Changing a nanobody's interface with a DUF4183 domain-containing protein

The target is a DUF4183 domain-containing protein, with this sequence: MAIIKPFLASRRFAATLSAGTGTGAAFAVAATSFTNDTGAAATAFPSSFAYYNLYINGVLQTGDTSTITTTNVTIPGGDALDGATPILIEFVIT

The starting binder is a nanobody, numbered sequentially along its chain, as is the target: QVQLQESGGGLVQAGGSLRLSCAASGRTSSIANMGWFRQAPGKEREFVAAVDVKSGRTYNADSVKGRFTISRDNAKNTVSLQMNSLKPEDTAVYYCAAEEPTRRSGPLFQYWGQGTQVTVSS

Predicted structure:
């Protein structure tokens, strides 16, 4: 019997809230404003993943605080936070 | 629910051009991105290009950069893929796809057309 190990990978993207645009419910940060795991500017977020984790100032956010597409993350109310606030998104890939 | 309909596929010689079109209908107000994926026989489906419906910003896979151009029509619910300088390796079924924002899990592109065949002869 062959045992197939599950594959899990992490893709991480880092930015600050100063990269965001819009206000209130429309506040969003473009994927291209993030630095990826190679240290380069990202071109898009992964289009397939098991889940993502958003950290704002090192604090993991619940799933109701953001939405995501391949091109941006929307964080309602993020415009009210200090622009130097770091954010990190971890995508868990299978 | 969103429905997607592709058109414009066919047979073309290498170096030629083809224009694909996709119309979205149904509950389209929540669509954030529309785009194209392709799948050659025996291969996994791969991203080709997408456009952000609000901003009009476009995204292209490296393999088609400079050759394929995605654009949005005046209706905003129709996207086109202009494919120039076609190569035999571009032969695939091309799928129109659309995505809504998600809070947790992928896949991000949740809506798919039935696909249109593009065949590039050498």
């Amino acid at each position: 019997m062959a045992i197939i190990k599950p594959f899990l990978a992490s893709r991480r993207f880092a930015a600050t809230l100063s990269a965001g645009t819009g206000t209130g419910a429309a506040f969003a940060v473009a994927a291209t404003s993030f630095t990826n795991d190679t240290g380069a500017a990202a071109t898009a977020f992964p289009s397939s993943f098991a889940y993502y984790n958003l950290y704002i100032n090192g604090v993991l956010q619940t799933g109701d605080t953001s939405t995501i597409t391949t091109t941006n993350v929307t964080i309602p109310g993020g415009d009210a936070l200090d622009g130097a606030t770091p954010i990190l998104i971890e995508f868990v890939i299978t | 629910q969103v429905q997607l309909q592709e058109s414009g596929g066919g047979l073309v010689q290498a170096g030629g051009s083809l224009r694909l079109s996709c119309a979205a209908s149904g509950r389209t107000s929540s669509i954030a991105n529309m785009g194209w994926f392709r799948q050659a026989p025996g291969k996994e489906r791969e991203f080709v290009a997408a456009v952000d419906v609000k901003s009009g910003r476009t995204y292209n896979a490296d393999s088609v950069k400079g050759r394929f151009t995605i654009s949005r029509d005046n209706a905003k619910n129709t996207v086109s893929l202009q494919m120039n300088s076609l190569k035999p390796e571009d032969t695939a079924v091309y799928y129109c796809a659309a995505e809504e924002p998600t809070r947790r899990s992928g896949p991000l592109f949740q809506y798919w057309g039935q696909g249109t065949q593009v065949t590039v002869s050498s």

All structures here are computed, and each gain or loss in binding is a model's prediction about the interface, not a measurement.

The first candidate makes the change N33D in the binder's CDR1. The starting design has no reliable pose on the target, so no contacts can be assigned to N33. The candidate ranks worse. Its pose is also uncertain, which leaves the effect of the added negative charge unexplained.

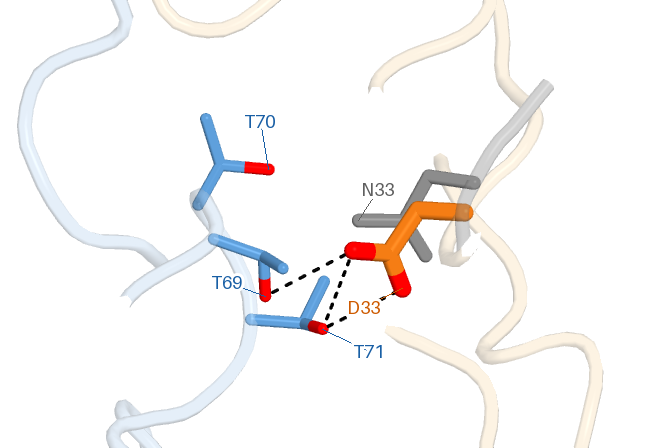
N33D near target T69, T70 and T71, with the old side chain in gray, the new one in orange and target residues in blue. Only one of the repeated predictions is pictured each time, with dashes for its possible hydrogen bonds; the text counts only contacts that most of the models share.

The next candidate pairs R57N in CDR2 with G106T in CDR3, and neither original residue has known partners. The result is a predicted loss. The binder still has no settled placement, and the two changes cannot be judged separately.

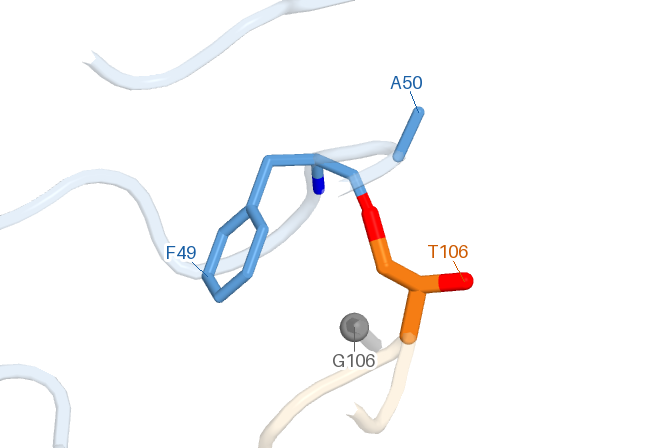
G106T beside target F49 and A50.

R103M/G106P replaces a charged residue and a flexible one in CDR3, again with no established contacts. This too ranks below the start. Proline restricts the backbone and removes its hydrogen-bond donor, but without a dependable pose neither change can be blamed.

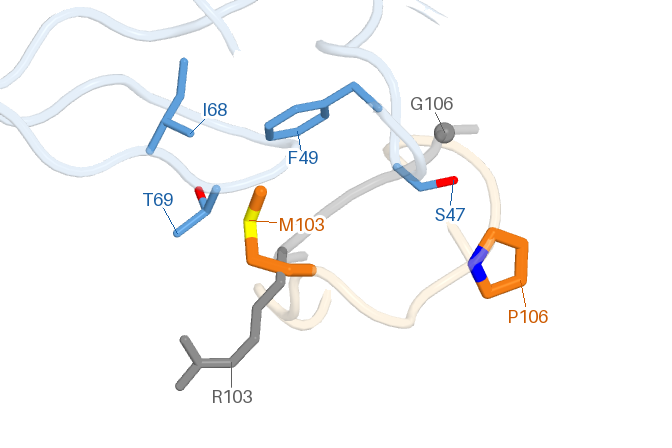
R103M/G106P near target S47, F49, I68 and T69, with the old binder laid onto the new pose.

T102V/R104F puts hydrophobic side chains at two CDR3 positions whose partners are likewise unknown. It ranks better and becomes the best design so far. A defined pose now appears, in which binder V102 makes a backbone-to-backbone hydrogen bond with target I68. Binder F104 packs against target Y51 and Y52, and its backbone hydrogen-bonds to Y52. CDR3 thus engages two target strands through its main chain. The less polar side chains may favor this arrangement, although the pair does not show which matters more.

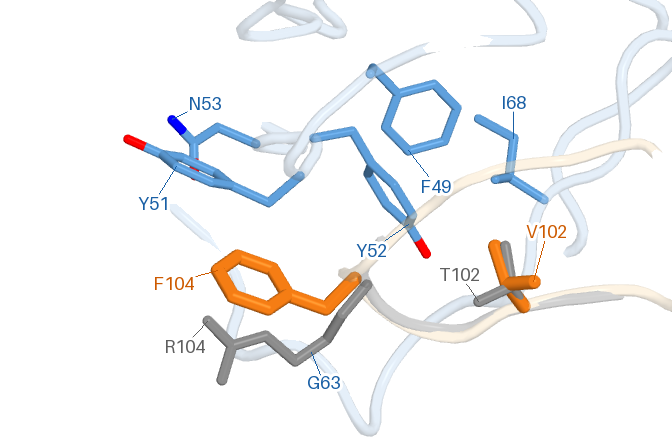
T102V/R104F among target F49, Y51, Y52, N53, G63 and I68.

On this new background comes F104W/L108N. Binder F104 lies against the two target tyrosines, while L108 nestles among target S47, F49, I68, T69 and T70 and shares a backbone hydrogen bond with S47. The predicted loss is large, and the pose becomes unreliable. A polar asparagine is probably a poor substitute for leucine next to F49 and I68, but the bulkier tryptophan could also be responsible.

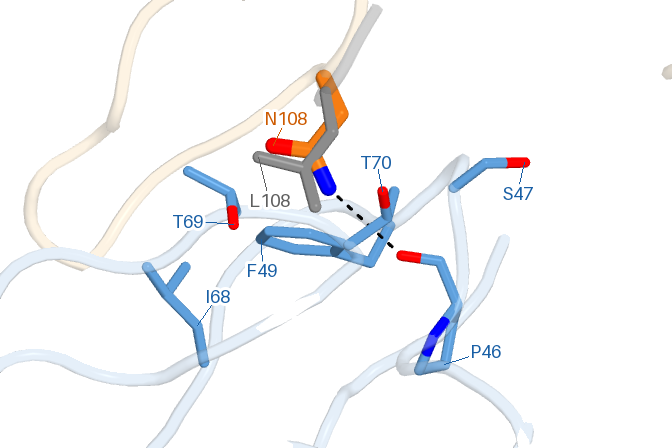
L108N among target P46, S47, F49, I68, T69 and T70.

F104K alone exchanges the ring that touches target Y51 and Y52 for a flexible, positively charged chain. The ranking is essentially unchanged, and F104 stays. Lysine still rests against Y51 and keeps the backbone hydrogen bonds to Y52, though it no longer packs against that residue. An aromatic ring appears to be optional here.

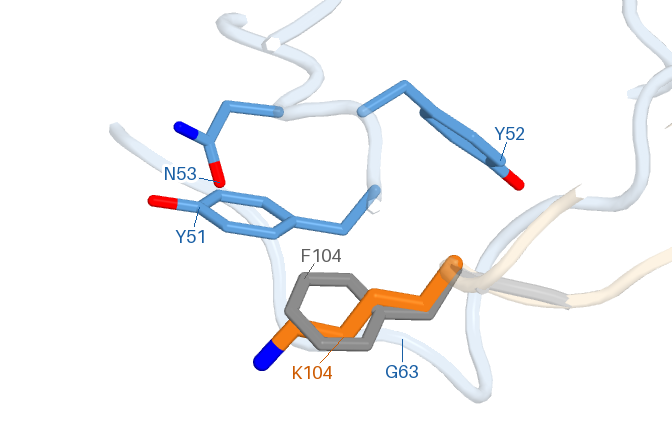
F104K near target Y51, Y52, N53 and G63.

L108F enlarges the binder side chain that sits by target F49 and I68, at the position whose backbone bonds to S47. This candidate ranks worse, so leucine remains. Phenylalanine keeps the leucine's packing partners and adds target P46, but the hydrogen bond to S47 disappears. Elsewhere, binder S105 gains contact with target Y51 and F104 stops packing against Y52. The larger ring probably shifts the loop away from its preferred fit.

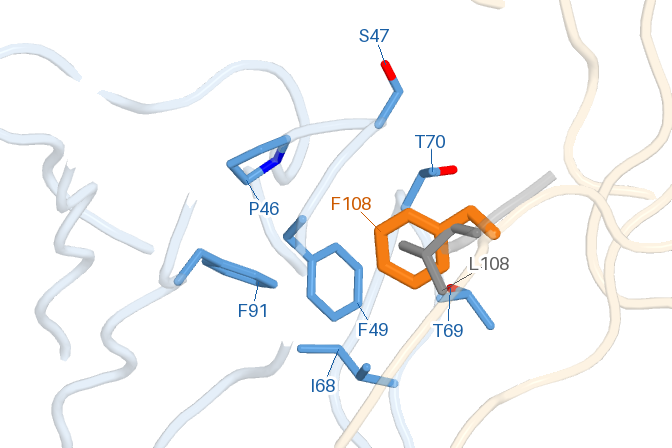
L108F among target P46, S47, F49, I68, T69, T70 and F91.

D52E lengthens an acidic side chain in the binder's CDR2, where aspartate only grazes target T71 and N72. The change brings a predicted gain and is carried forward. Glutamate hydrogen-bonds to T71 and packs against it. Since the charge is the same, the likely advantage is reach: the extra methylene lets the carboxylate meet a polar partner.

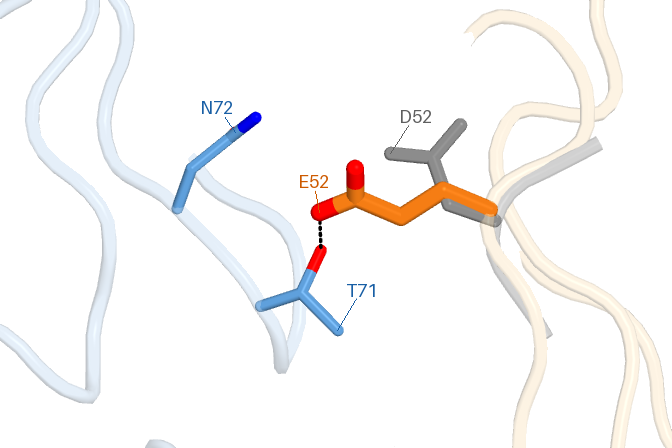
D52E beside target T71 and N72.

G106N adds a side chain where the binder's glycine makes a backbone-to-backbone hydrogen bond with target A50. It ranks far worse than the best design so far, and no trustworthy pose remains. Glycine can approach another chain closely and adopt backbone angles that other residues find costly. Either property could matter here, and both fit the earlier losses with threonine and proline, although those came with other changes.

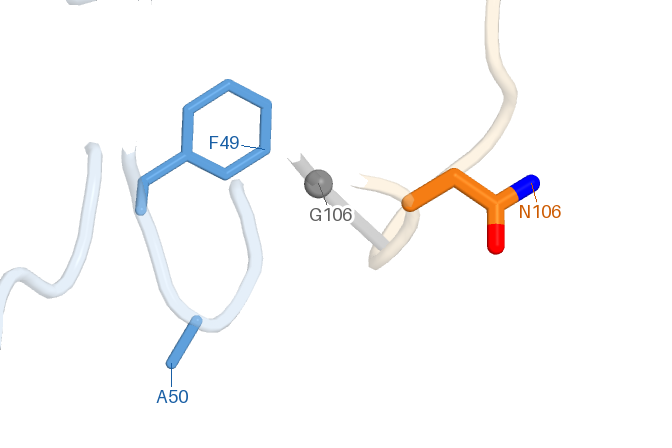
G106N beside target F49 and A50.

R57Q removes a positive charge from CDR2, at a position that merely brushes target A30 and T32. The candidate ranks better, and Q57 joins the best design so far. Glutamine makes no persistent contact with the target, so the contacts do not explain the gain. Nor does the gain clarify the earlier R57N, which was paired with G106T in a design without a settled pose.

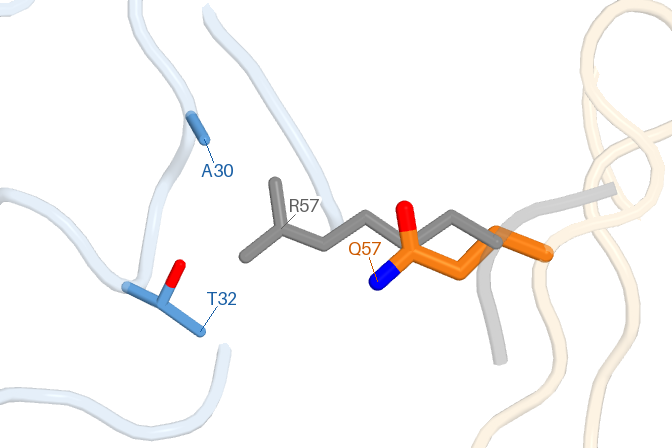
R57Q near target A30 and T32.

R103Y/P107R alters two CDR3 residues. Binder R103 hydrogen-bonds to the backbone of target D64, in a short helix, and lies against T67, while P107 lightly touches target S47 and F49. A large predicted loss follows, and both changes are dropped. Tyrosine packs against D64 and T67 without the hydrogen bond, and the new arginine only skims S47 and S48. Binder V102 gains contact with target F49, as does S105 with Y51, but the backbone bond between G106 and target A50 is lost. Removing the neighboring proline may loosen the loop there, though the tyrosine's share in the loss is unknown.

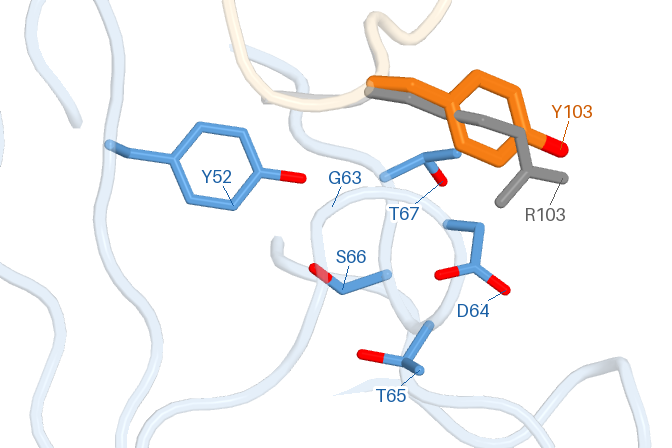
R103Y among target Y52, G63, D64, T65, S66 and T67.

G106E places an acidic side chain on the binder residue whose backbone pairs with target A50. It ranks much worse, and the model can no longer place the binder with confidence. Both neutral asparagine and charged glutamate now give large predicted losses as single changes, which suggests a need for glycine's small size or flexibility more than a problem with charge.

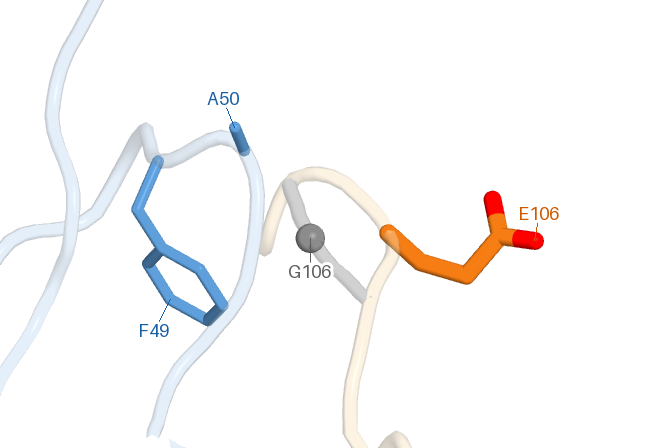
G106E beside target F49 and A50.

L108F is tried again, now with E52 and Q57 in the binder. The leucine still packs against target S47, F49, I68, T69 and T70 and bonds to the S47 backbone. Once more the change ranks worse and is set aside. The ring reaches further, adding target F45, P46 and F91, and binder R103 gains a hydrogen bond to the backbone of target S66. Binder S105 again picks up Y51. Yet the S47 bond and the packing of F104 against target Y52 are lost just as before. Broader hydrophobic contact apparently does not make up for the disturbed fit.

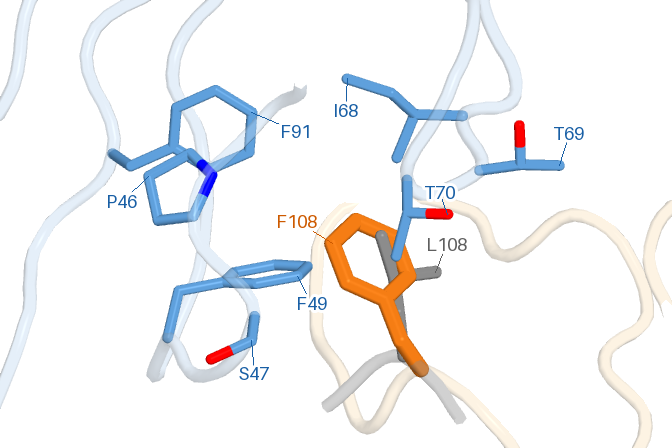
L108F among target P46, S47, F49, I68, T69, T70 and F91.

R103S/F104G trims the binder arginine that reaches target D64 and T67 and removes the ring that lies on target Y51 and Y52. There is no clear predicted gain or loss, and the best design so far is retained. Serine hydrogen-bonds to the backbone of target S66 instead of D64. Glycine gives up the packing but preserves the backbone hydrogen bonds to Y52. Together with F104K, this suggests that position 104 contributes mainly through its backbone, and that R103 is replaceable, at least in this pairing.

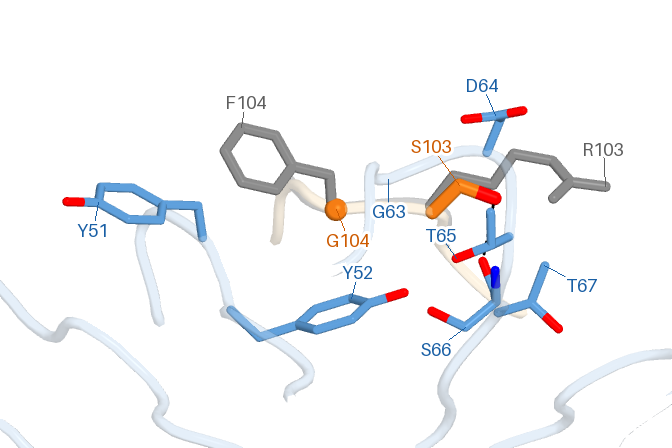
R103S/F104G near target Y51, Y52, G63, D64, T65, S66 and T67.

V102T restores the starting residue at the binder position whose backbone pairs with target I68, exchanging a methyl group for a hydroxyl. The predicted loss is large, so valine stays. Threonine keeps the bond to I68, and the only contact lost is the packing of binder F104 against target Y52. That seems too little to explain the result, since F104K loses it without penalty. More likely, a hydroxyl is unfavorable near the hydrophobic side chains of target F49 and I68. This single change shows that valine matters in its own right, and suggests that it supplied much of the gain from T102V/R104F.

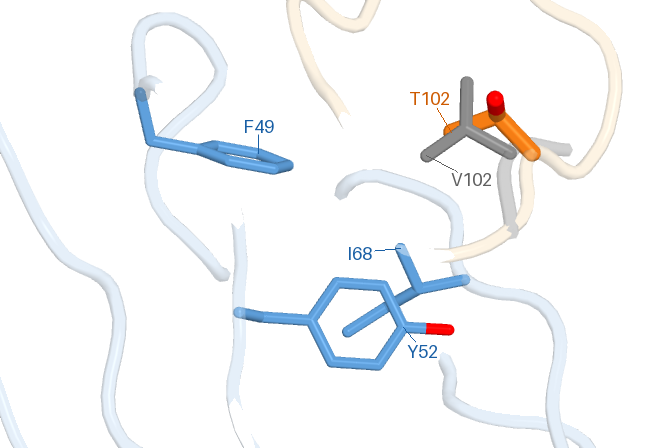
V102T near target F49, Y52 and I68.

S105Y/F109Y introduces two tyrosines into CDR3. Binder S105 makes only glancing contact with target F49, A50 and Y51, and F109 rests on target T70. The pair ranks better and is kept. Y105 touches the same residues just as lightly, and Y109 still rests on T70. Binder F104 gains contact with target G63, while E52 no longer packs against T71 but hydrogen-bonds to T71 and N72. These small shifts offer no clear reason for the gain, and neither tyrosine can be credited alone.

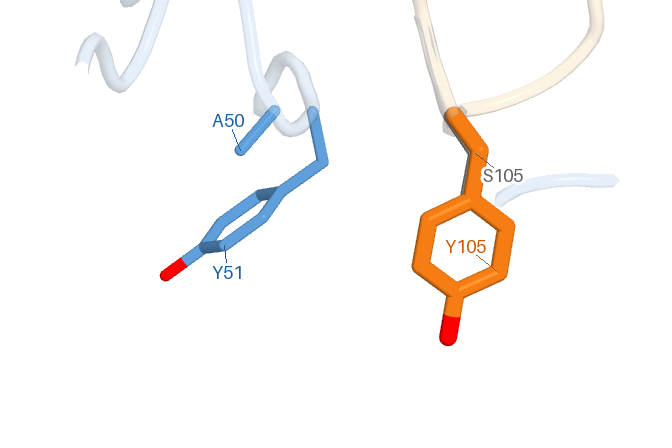
S105Y beside target A50 and Y51.

The best design overall carries D52E/R57Q/T102V/R104F/S105Y/F109Y. It ranks far better than the start and has a confidently predicted interface. Its sequence is: QVQLQESGGGLVQAGGSLRLSCAASGRTSSIANMGWFRQAPGKEREFVAAVEVKSGQTYNADSVKGRFTISRDNAKNTVSLQMNSLKPEDTAVYYCAAEEPVRFYGPLYQYWGQGTQVTVSS

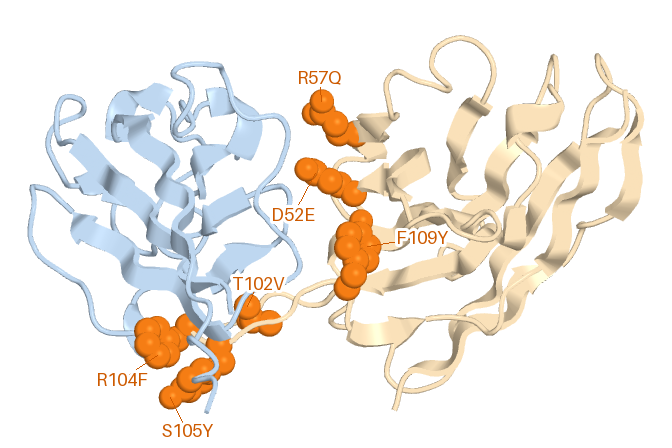
The final complex, with the target in pale blue, the binder in pale orange and the side chains that differ from the start as orange spheres.

For this target, the predictions favor a CDR3 that binds through its backbone, with binder positions 102, 104, 106 and 108 hydrogen-bonded to target I68, Y52, A50 and S47, respectively. The preferred side chains are a small hydrophobic valine at 102, glycine at 106, and leucine at 108 to fit against target F49 and I68. Position 104 is more permissive, accepting phenylalanine, lysine or, alongside S103, glycine.

A polar patch around target T70, T71 and N72 completes the modelled interface. Binder N33 hydrogen-bonds to T71 and E99 to T70, while glutamate at 52 reaches this patch better than aspartate does. Binder Y59, P101 and Y109 add packing against target T71, T69 and T70, respectively. Glutamine at 57 and the tyrosine pair at 105 and 109 are also favored, for reasons the contacts leave open.

The predictions argue against threonine at 102, a side chain at 106 and an aromatic ring at 108, and against the pairs F104W/L108N and R103Y/P107R. Above all, they favor preserving the loop's backbone hydrogen bonds over adding bulk to touch more of the target.